# Tuning a nanobody against a DUF411 protein

The target is a DUF411 domain-containing protein from Synechococcales, and the sequence here may be just one domain of it. The nanobody's site spans helices, strands and the loops between them.

Target sequence: MTAYRTASCGCCKGWLDHLRANGFSVKDHVVADLEAVKSSLNVPGDLASCHTAKVAGFVIEGHVPAEAIDQLLRQRPAVVGIAVPGMPLGSPGMESSLRSESYTVYSFGRDGSRRTFLQIEA

Starting nanobody: QVQLVETGGGLVQAGGSLRLSCAASGNIDSILIMGWFRQAPGKQRELVAAISLLGSTEYADSVKGRFTISRDNTKGSVYLQMNSLKPEDTAVYYCAAIDEDSEYGEFSYWGRGTQVTVSS

Predicted starting complex, target first:
């Protein structure tokens, strides 16, 4: 898996550690123009987050849990990728001892349309 | 690059068992999904079983309850325990893998196959 981030993204490292703990081999690429990477990979603006990754032809946007990536690779739907918009508290790399938020992993197509892929409860 | 080598095929009586093994070599850390396909003479190659990094499994309906897939991620090995074998299970069995560079999650690495023959 190849991950793209800016040098200033601290929470991205926590996400990478989560993936490695779940058996993924991840190459960490710090880039100057992350927006250019997102554009080239067809990431919709309303789903964009602090980092972007690519695995087996799929785009992984934001703090996506390893279980969602595993489901994506097992099911292999006709999508561009999956995304967690923003940085939901309690998502991988955003852990808090005080509270966690429920959040949605969306799938998205080439037209930018989104659908619920997996719902994560607090 | 990943290379896959199957072992454990052979001739077995109906109702018998076989265990197939597949050893991966090369860049095994890049492997995401491992699986078994089979192809009988005159038929299309079909998925038999697949297993993810997290251990999630998928089986063809025709083998559910009889076959079990397992993997050892540290060795890059995948196994297929085949029980209650039937003559219709006769086929060449192929080990296959999806790695991080595969397009749309297609199985892009294939072994040479191992023959399984189930006699009545």
């Amino acid at each position: 898996m190849t991950a793209y981030r800016t040098a200033s993204c601290g929470c991205c490292k926590g996400w990478l550690d989560h993936l490695r703990a779940n058996g993924f081999s991840v190459k960490d690429h710090v880039v100057a123009d992350l927006e250019a990477v997102k554009s080239s990979l067809n990431v919709p603006g309303d789903l964009a987050s602090c980092h972007t990754a690519k695995v087996a032809g799929f785009v992984i946007e934001g703090h996506v849990p390893a279980e969602a990536i595993d489901q994506l690779l097992r099911q292999r739907p006709a999508v561009v990728g999956i995304a967690v918009p923003g940085m939901p508290l309690g998502s991988p790399g955003m852990e808090s001892s005080l509270r966690s938020e429920s959040y949605t992993v969306y799938s998205f197509g080439r037209d930018g349309s989104r659908r619920t892929f997996l719902q994560i409860e607090a | 690059q990943v290379q896959l080598v199957e072992t454990g095929g052979g001739l077995v009586q109906a109702g018998g068992s076989l265990r197939l093994s597949c050893a991966a070599s090369g860049n095994i850390d890049s492997i995401l999904i491992m699986g078994w396909f089979r192809q009988a003479p005159g038929k299309q190659r079909e998925l038999v079983a697949a297993i993810s990094l997290l251990g999630s499994t998928e089986y063809a309906d025709s083998v559910k309850g009889r076959f079990t897939i397992s993997r050892d991620n540290t060795k890059g090995s995948v196994y297929l325990q085949m029980n209650s074998l039937k003559p219709e299970d006769t086929a060449v069995y192929y080990c296959a893998a999806i790695d991080e560079d595969s397009e749309y999650g297609e199985f892009s690495y294939w072994g040479r196959g191992t023959q399984v023959t189930v006699s009545s």

Numbering runs sequentially along each chain, with no antibody scheme. All structures and binding outcomes here come from calculation, and none has been measured.

At the start, the binder's L32, I33 and L53 cover a hydrophobic patch formed by target F24, V55 and L73. In CDR2, S52 and S56 hydrogen-bond to the target's helical D70, with L54 resting against it. CDR3 makes backbone hydrogen bonds to target loop residues A56 and G57, while its E100 reaches target M1 and K27. Each round alters the working design, meaning the best one so far.

## Round 1: I98W and E100W

These two CDR3 substitutions give a large predicted loss. I98 only grazes target A56 and R76, but E100 hydrogen-bonds to the M1 backbone and forms a salt bridge with K27. Tryptophan cannot replace that carboxylate, and two big rings may crowd the loop. The variant has no reliable pose, so the cause stays uncertain, and both are dropped.

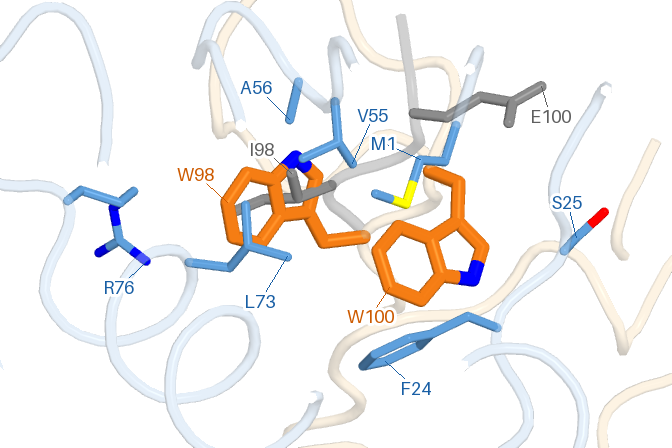
E100W and I98W near target M1, A56 and R76, with old side chains in gray, new ones in orange and target residues in blue. Throughout, dashed lines are the polar contacts of just the one model drawn; the discussion ignores those that don't recur across predictions.

## Round 2: L53T and I98F

The calculation strongly disfavors this pair. Binder L53 in CDR2 lies against target F24, and threonine offers that ring less hydrophobic surface. Phenylalanine meanwhile adds bulk at 98. Either could explain why no convincing complex forms, and the starting design stays.

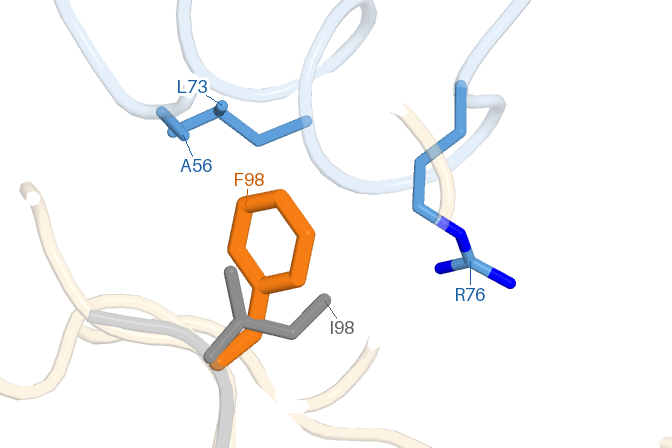
I98F beside target A56, L73 and R76.

## Round 3: S56H

With this single CDR2 substitution, the modelled interface improves greatly. Serine's hydrogen bond to target D70 gives way to one from histidine to E67, and the ring settles against E67 and R74. Binder I33 and S52 also gain contact with R74, and L54 with E67. Histidine probably suits this charged helix because it combines a hydrogen-bonding group with a flat packing surface. H56 joins the working design.

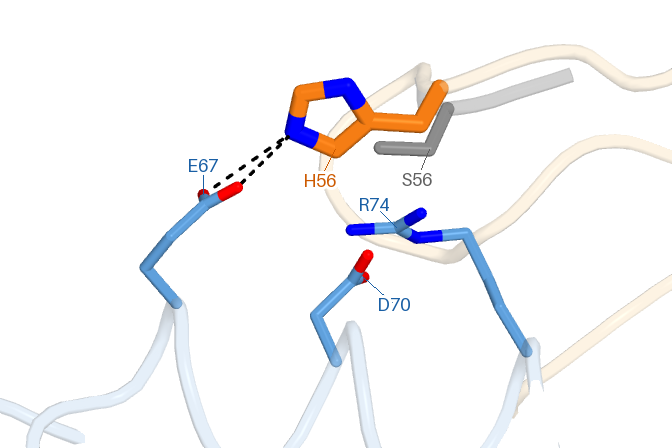
S56H with target E67, D70 and R74.

## Round 4: D29S, I98Q and E100D

This trio is predicted to bind more tightly. Position 29 in CDR1 just brushes target S25 either way. Where I98 had come to rest on target R76, Q98 lies against L73 and hydrogen-bonds to its backbone. D100 gives up the K27 salt bridge but keeps the bonds to M1 and A56.

The glutamine's new bond is a plausible source of the gain, though no substitution is isolated. All three are carried forward.

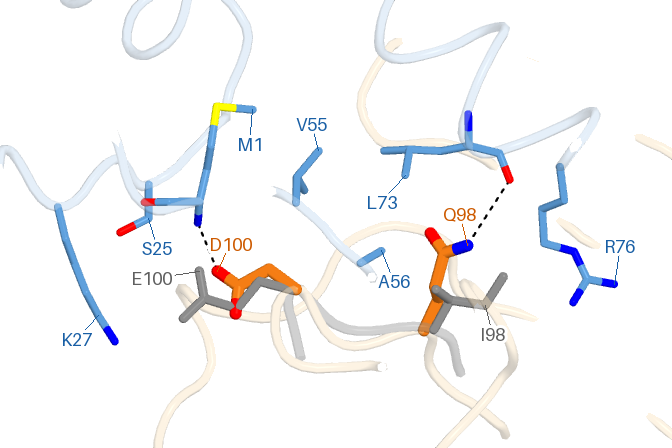
E100D and I98Q among target M1, K27, A56, L73 and R76.

## Round 5: S52Y, L53Y and D100T

Here the modelled interface deteriorates sharply. Binder S52 normally bonds to target D70 and sits against R74, a spot that may be too tight for tyrosine. The variant also enlarges the residue facing F24 and removes the carboxylate that bonds to M1. With no dependable pose to separate these effects, all three are discarded.

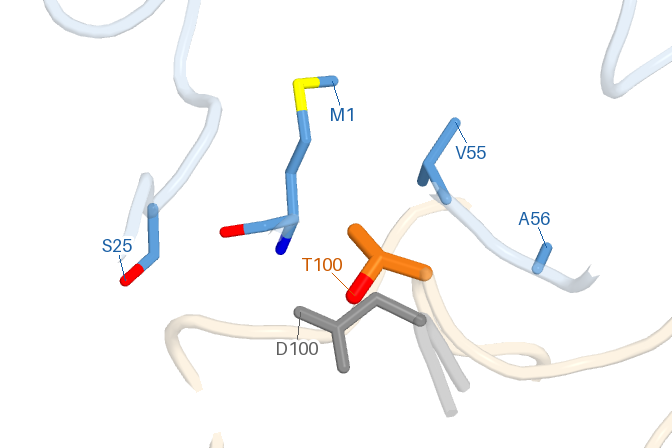
D100T near target M1, S25, V55 and A56, with the variant overlaid on the earlier design's pose.

## Round 6: L53I, L54Y and E106F

A large predicted loss follows, and none of these is kept. Binder L54 fits against target N22, E67 and D70, with its backbone bonded to D70. Tyrosine might disturb that fit, while isoleucine reshapes the contact with F24. E106 in CDR3 has only marginal contact with R76. The variant cannot be placed with confidence, so these remain guesses.

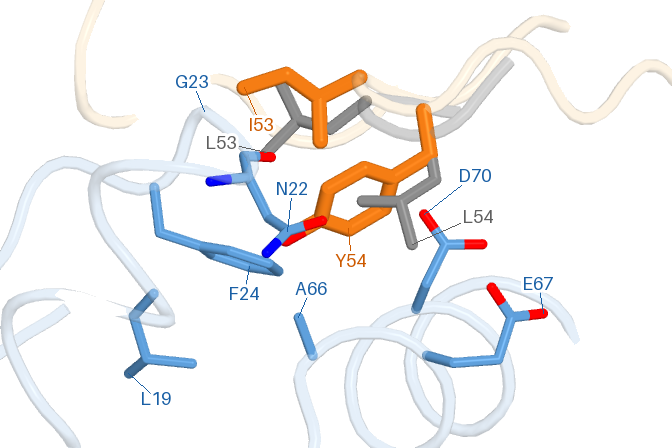
L54Y and L53I near target N22, F24, E67 and D70, with the variant overlaid on the earlier design's pose.

## Round 7: S29R, S52D and S102D

This combination is heavily disfavored by the calculation and is set aside. No trustworthy pose emerges, but aspartate at 52 would put a negative charge beside target D70, where serine supplies a hydrogen bond. S29 hardly meets the target, and S102 holds G57 through its backbone, so their side chains offer less obvious explanations.

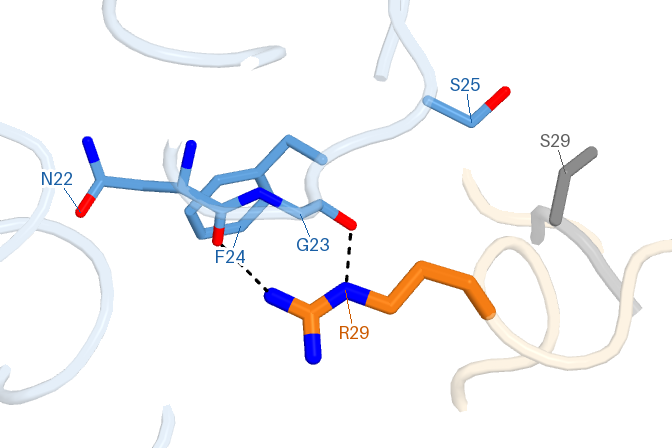
S29R near target N22, G23, F24 and S25.

## Round 8: E58D and Y104H

The pair yields a predicted gain. Binder position 58 in CDR2 has no stable target contact before or after. Y104 in CDR3 by now only skims target A56 and R76, and histidine does likewise while also brushing F58. Nearby, D100 adds a hydrogen bond to the A56 backbone. The loop may be seating better, but such light contacts do not clearly explain the gain. Both substitutions are adopted.

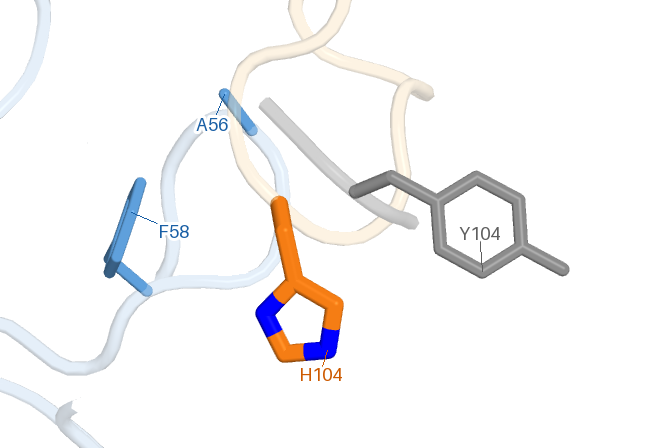
Y104H beside target A56 and F58.

## Round 9: D100R

On its own, D100R is predicted to bind far more weakly. Aspartate ties CDR3 to the backbones of target M1 and A56, whereas arginine loses those bonds and merely grazes S25. A carboxylate can accept hydrogen bonds from backbone amides, which arginine's long, positive side chain cannot. D100 stays.

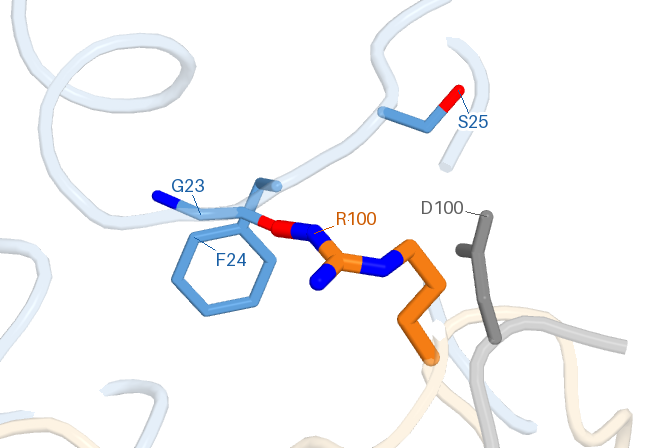
D100R near target G23, F24 and S25, with the old binder overlaid on the new pose.

## Round 10: G105I

The modelled interface deteriorates with this CDR3 substitution. Glycine's backbone bond to target A56 disappears, and isoleucine only skims R76. Binder Q98 loses its hold on L73, and L32 leaves V55. New contacts from L53 to target G23 and from E106 to R76 evidently do not compensate. Glycine probably permits a close approach or loop shape that a branched side chain prevents, and it is retained.

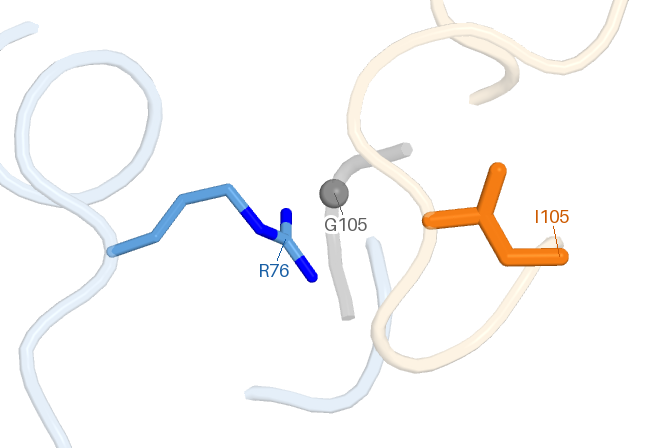
G105I beside target R76, with the old binder overlaid on the new pose.

## Round 11: S29R

Tested alone, S29R leaves predicted binding essentially unchanged. Arginine, like serine, scarcely reaches target S25, as suits a position at the rim. This suggests that round 7's loss came from S52D, S102D or the combination. The working design keeps S29.

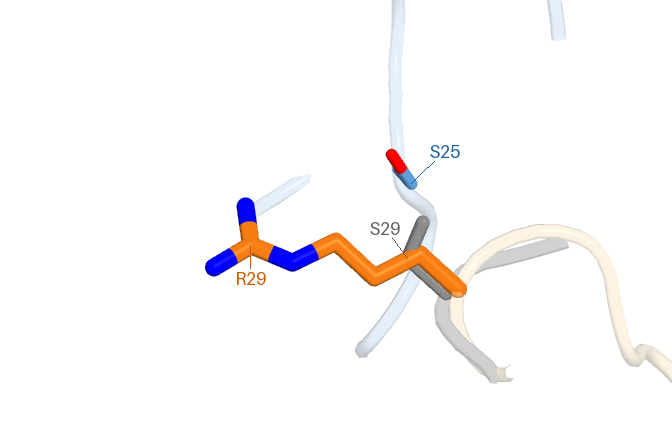
S29R beside target S25.

## Round 12: L32F, S52N and F107M

The calculation disfavors these three by a wide margin. Binder L32 in CDR1 nestles among target F24, V55 and L73, where phenylalanine may not fit. Asparagine is polar but bulkier than the serine facing D70, and F107 in CDR3 has little contact beyond a brush with R76. No credible pose shows which matters most, and all are dropped.

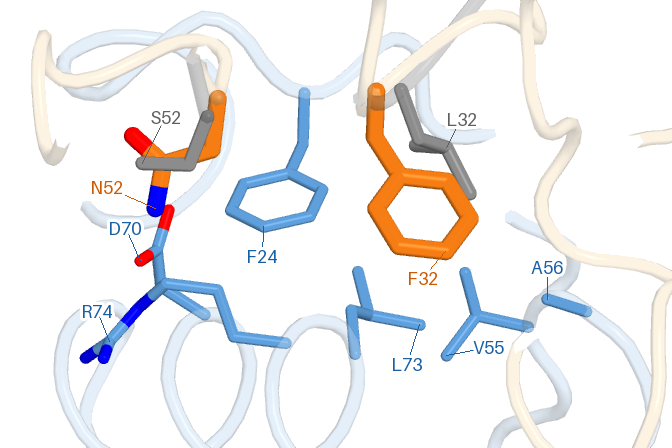
L32F and S52N near target F24, V55, D70, L73 and R74, with the variant overlaid on the earlier design's pose.

## Round 13: L53I, Q98I and D100R

The result is a large predicted loss. I53 still covers target F24 and adds G23, but I98 cannot make glutamine's bond to the L73 backbone. R100 keeps the backbone pairing with A56, lies against M1 and bonds to S25, yet lacks aspartate's side-chain bonds to M1 and A56.

Binder G105 gains a backbone bond to R76, while the L32 contact with V55, the I33 contact with R74 and the L54 bond to D70 vanish. Given round 9, D100R is a likely contributor. Nothing is kept.

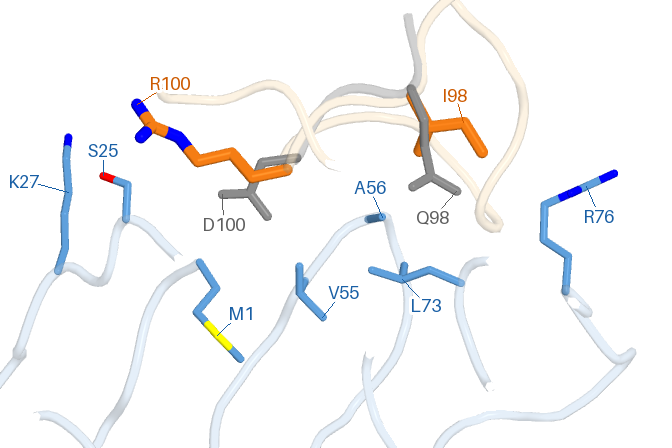
D100R and Q98I among target M1, S25, A56, L73 and R76.

## Round 14: S52V

This small substitution is predicted to bind much more weakly, with no reliable pose. Valine lacks the hydroxyl that bonds to target D70, and it adds a branch beside R74. Every replacement tried at 52 accompanies a large loss, and this one isolates the position. Serine's small size and hydrogen-bonding ability probably both matter, so it stays.

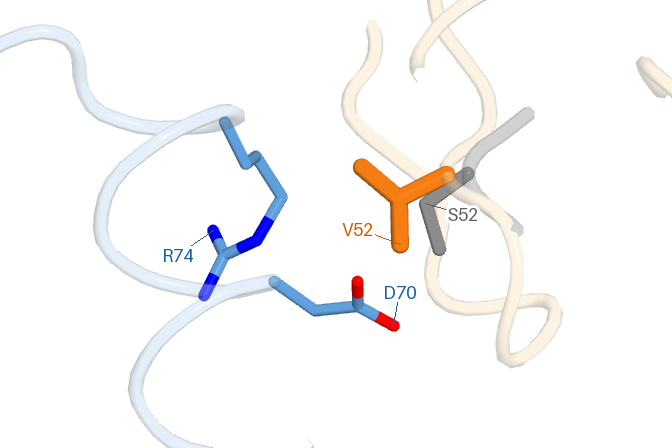
S52V with target D70 and R74.

## Round 15: H56G and Q98I

Together these are disfavored by the calculation. Glycine gives up histidine's bond to target E67 and its packing on E67 and R74, while isoleucine loses glutamine's grip on L73. Binder L54 also leaves N22 and D100 loses a bond to A56, although G105 gains one to R76. The loss fits round 3's evidence for histidine, but the two effects cannot be separated. Neither is adopted.

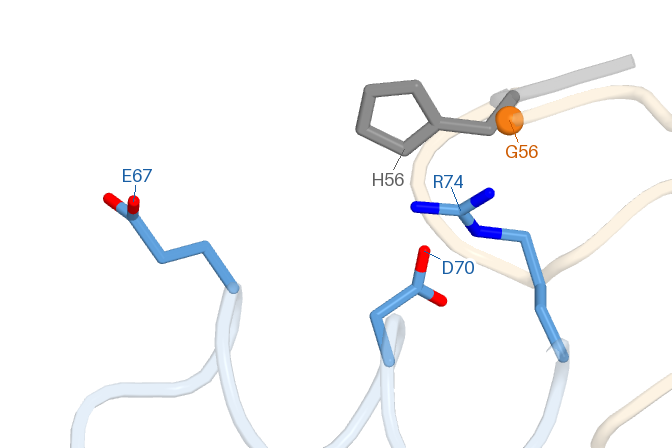
H56G with target E67, D70 and R74.

## What this target wants

The best design is the one from round 8, carrying D29S, S56H, E58D, I98Q, E100D and Y104H. It has a confidently modelled interface and is predicted to bind far more tightly than the starting nanobody.

Final nanobody: QVQLVETGGGLVQAGGSLRLSCAASGNISSILIMGWFRQAPGKQRELVAAISLLGHTDYADSVKGRFTISRDNTKGSVYLQMNSLKPEDTAVYYCAAQDDDSEHGEFSYWGRGTQVTVSS

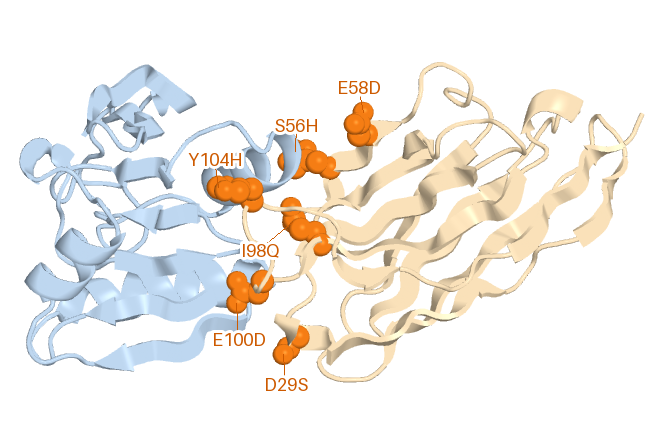
The final complex, with the target in pale blue, the binder in pale orange and side chains that differ from the start as orange spheres.

The predictions favor aliphatic side chains at binder 32, 33 and 53 over the target's F24, V55 and L73 patch. Along the helix bearing E67, D70 and R74, they favor a small hydroxyl at 52, leucine at 54 and histidine at 56. S56H is the clearest single gain.

CDR3 mostly recognizes the target's backbone. The favored arrangement has glutamine at 98 for L73, a carboxylate at 100 for M1 and A56, and glycine at 105, with the backbones of 102 and 105 pairing with G57 and A56. Position 29 appears tolerant.

The calculations argue against replacing S52, putting arginine at 100 or adding a branched side chain at 105. New aromatics at 32, 53, 54, 98 and 100 also look risky, though they appear only in combinations.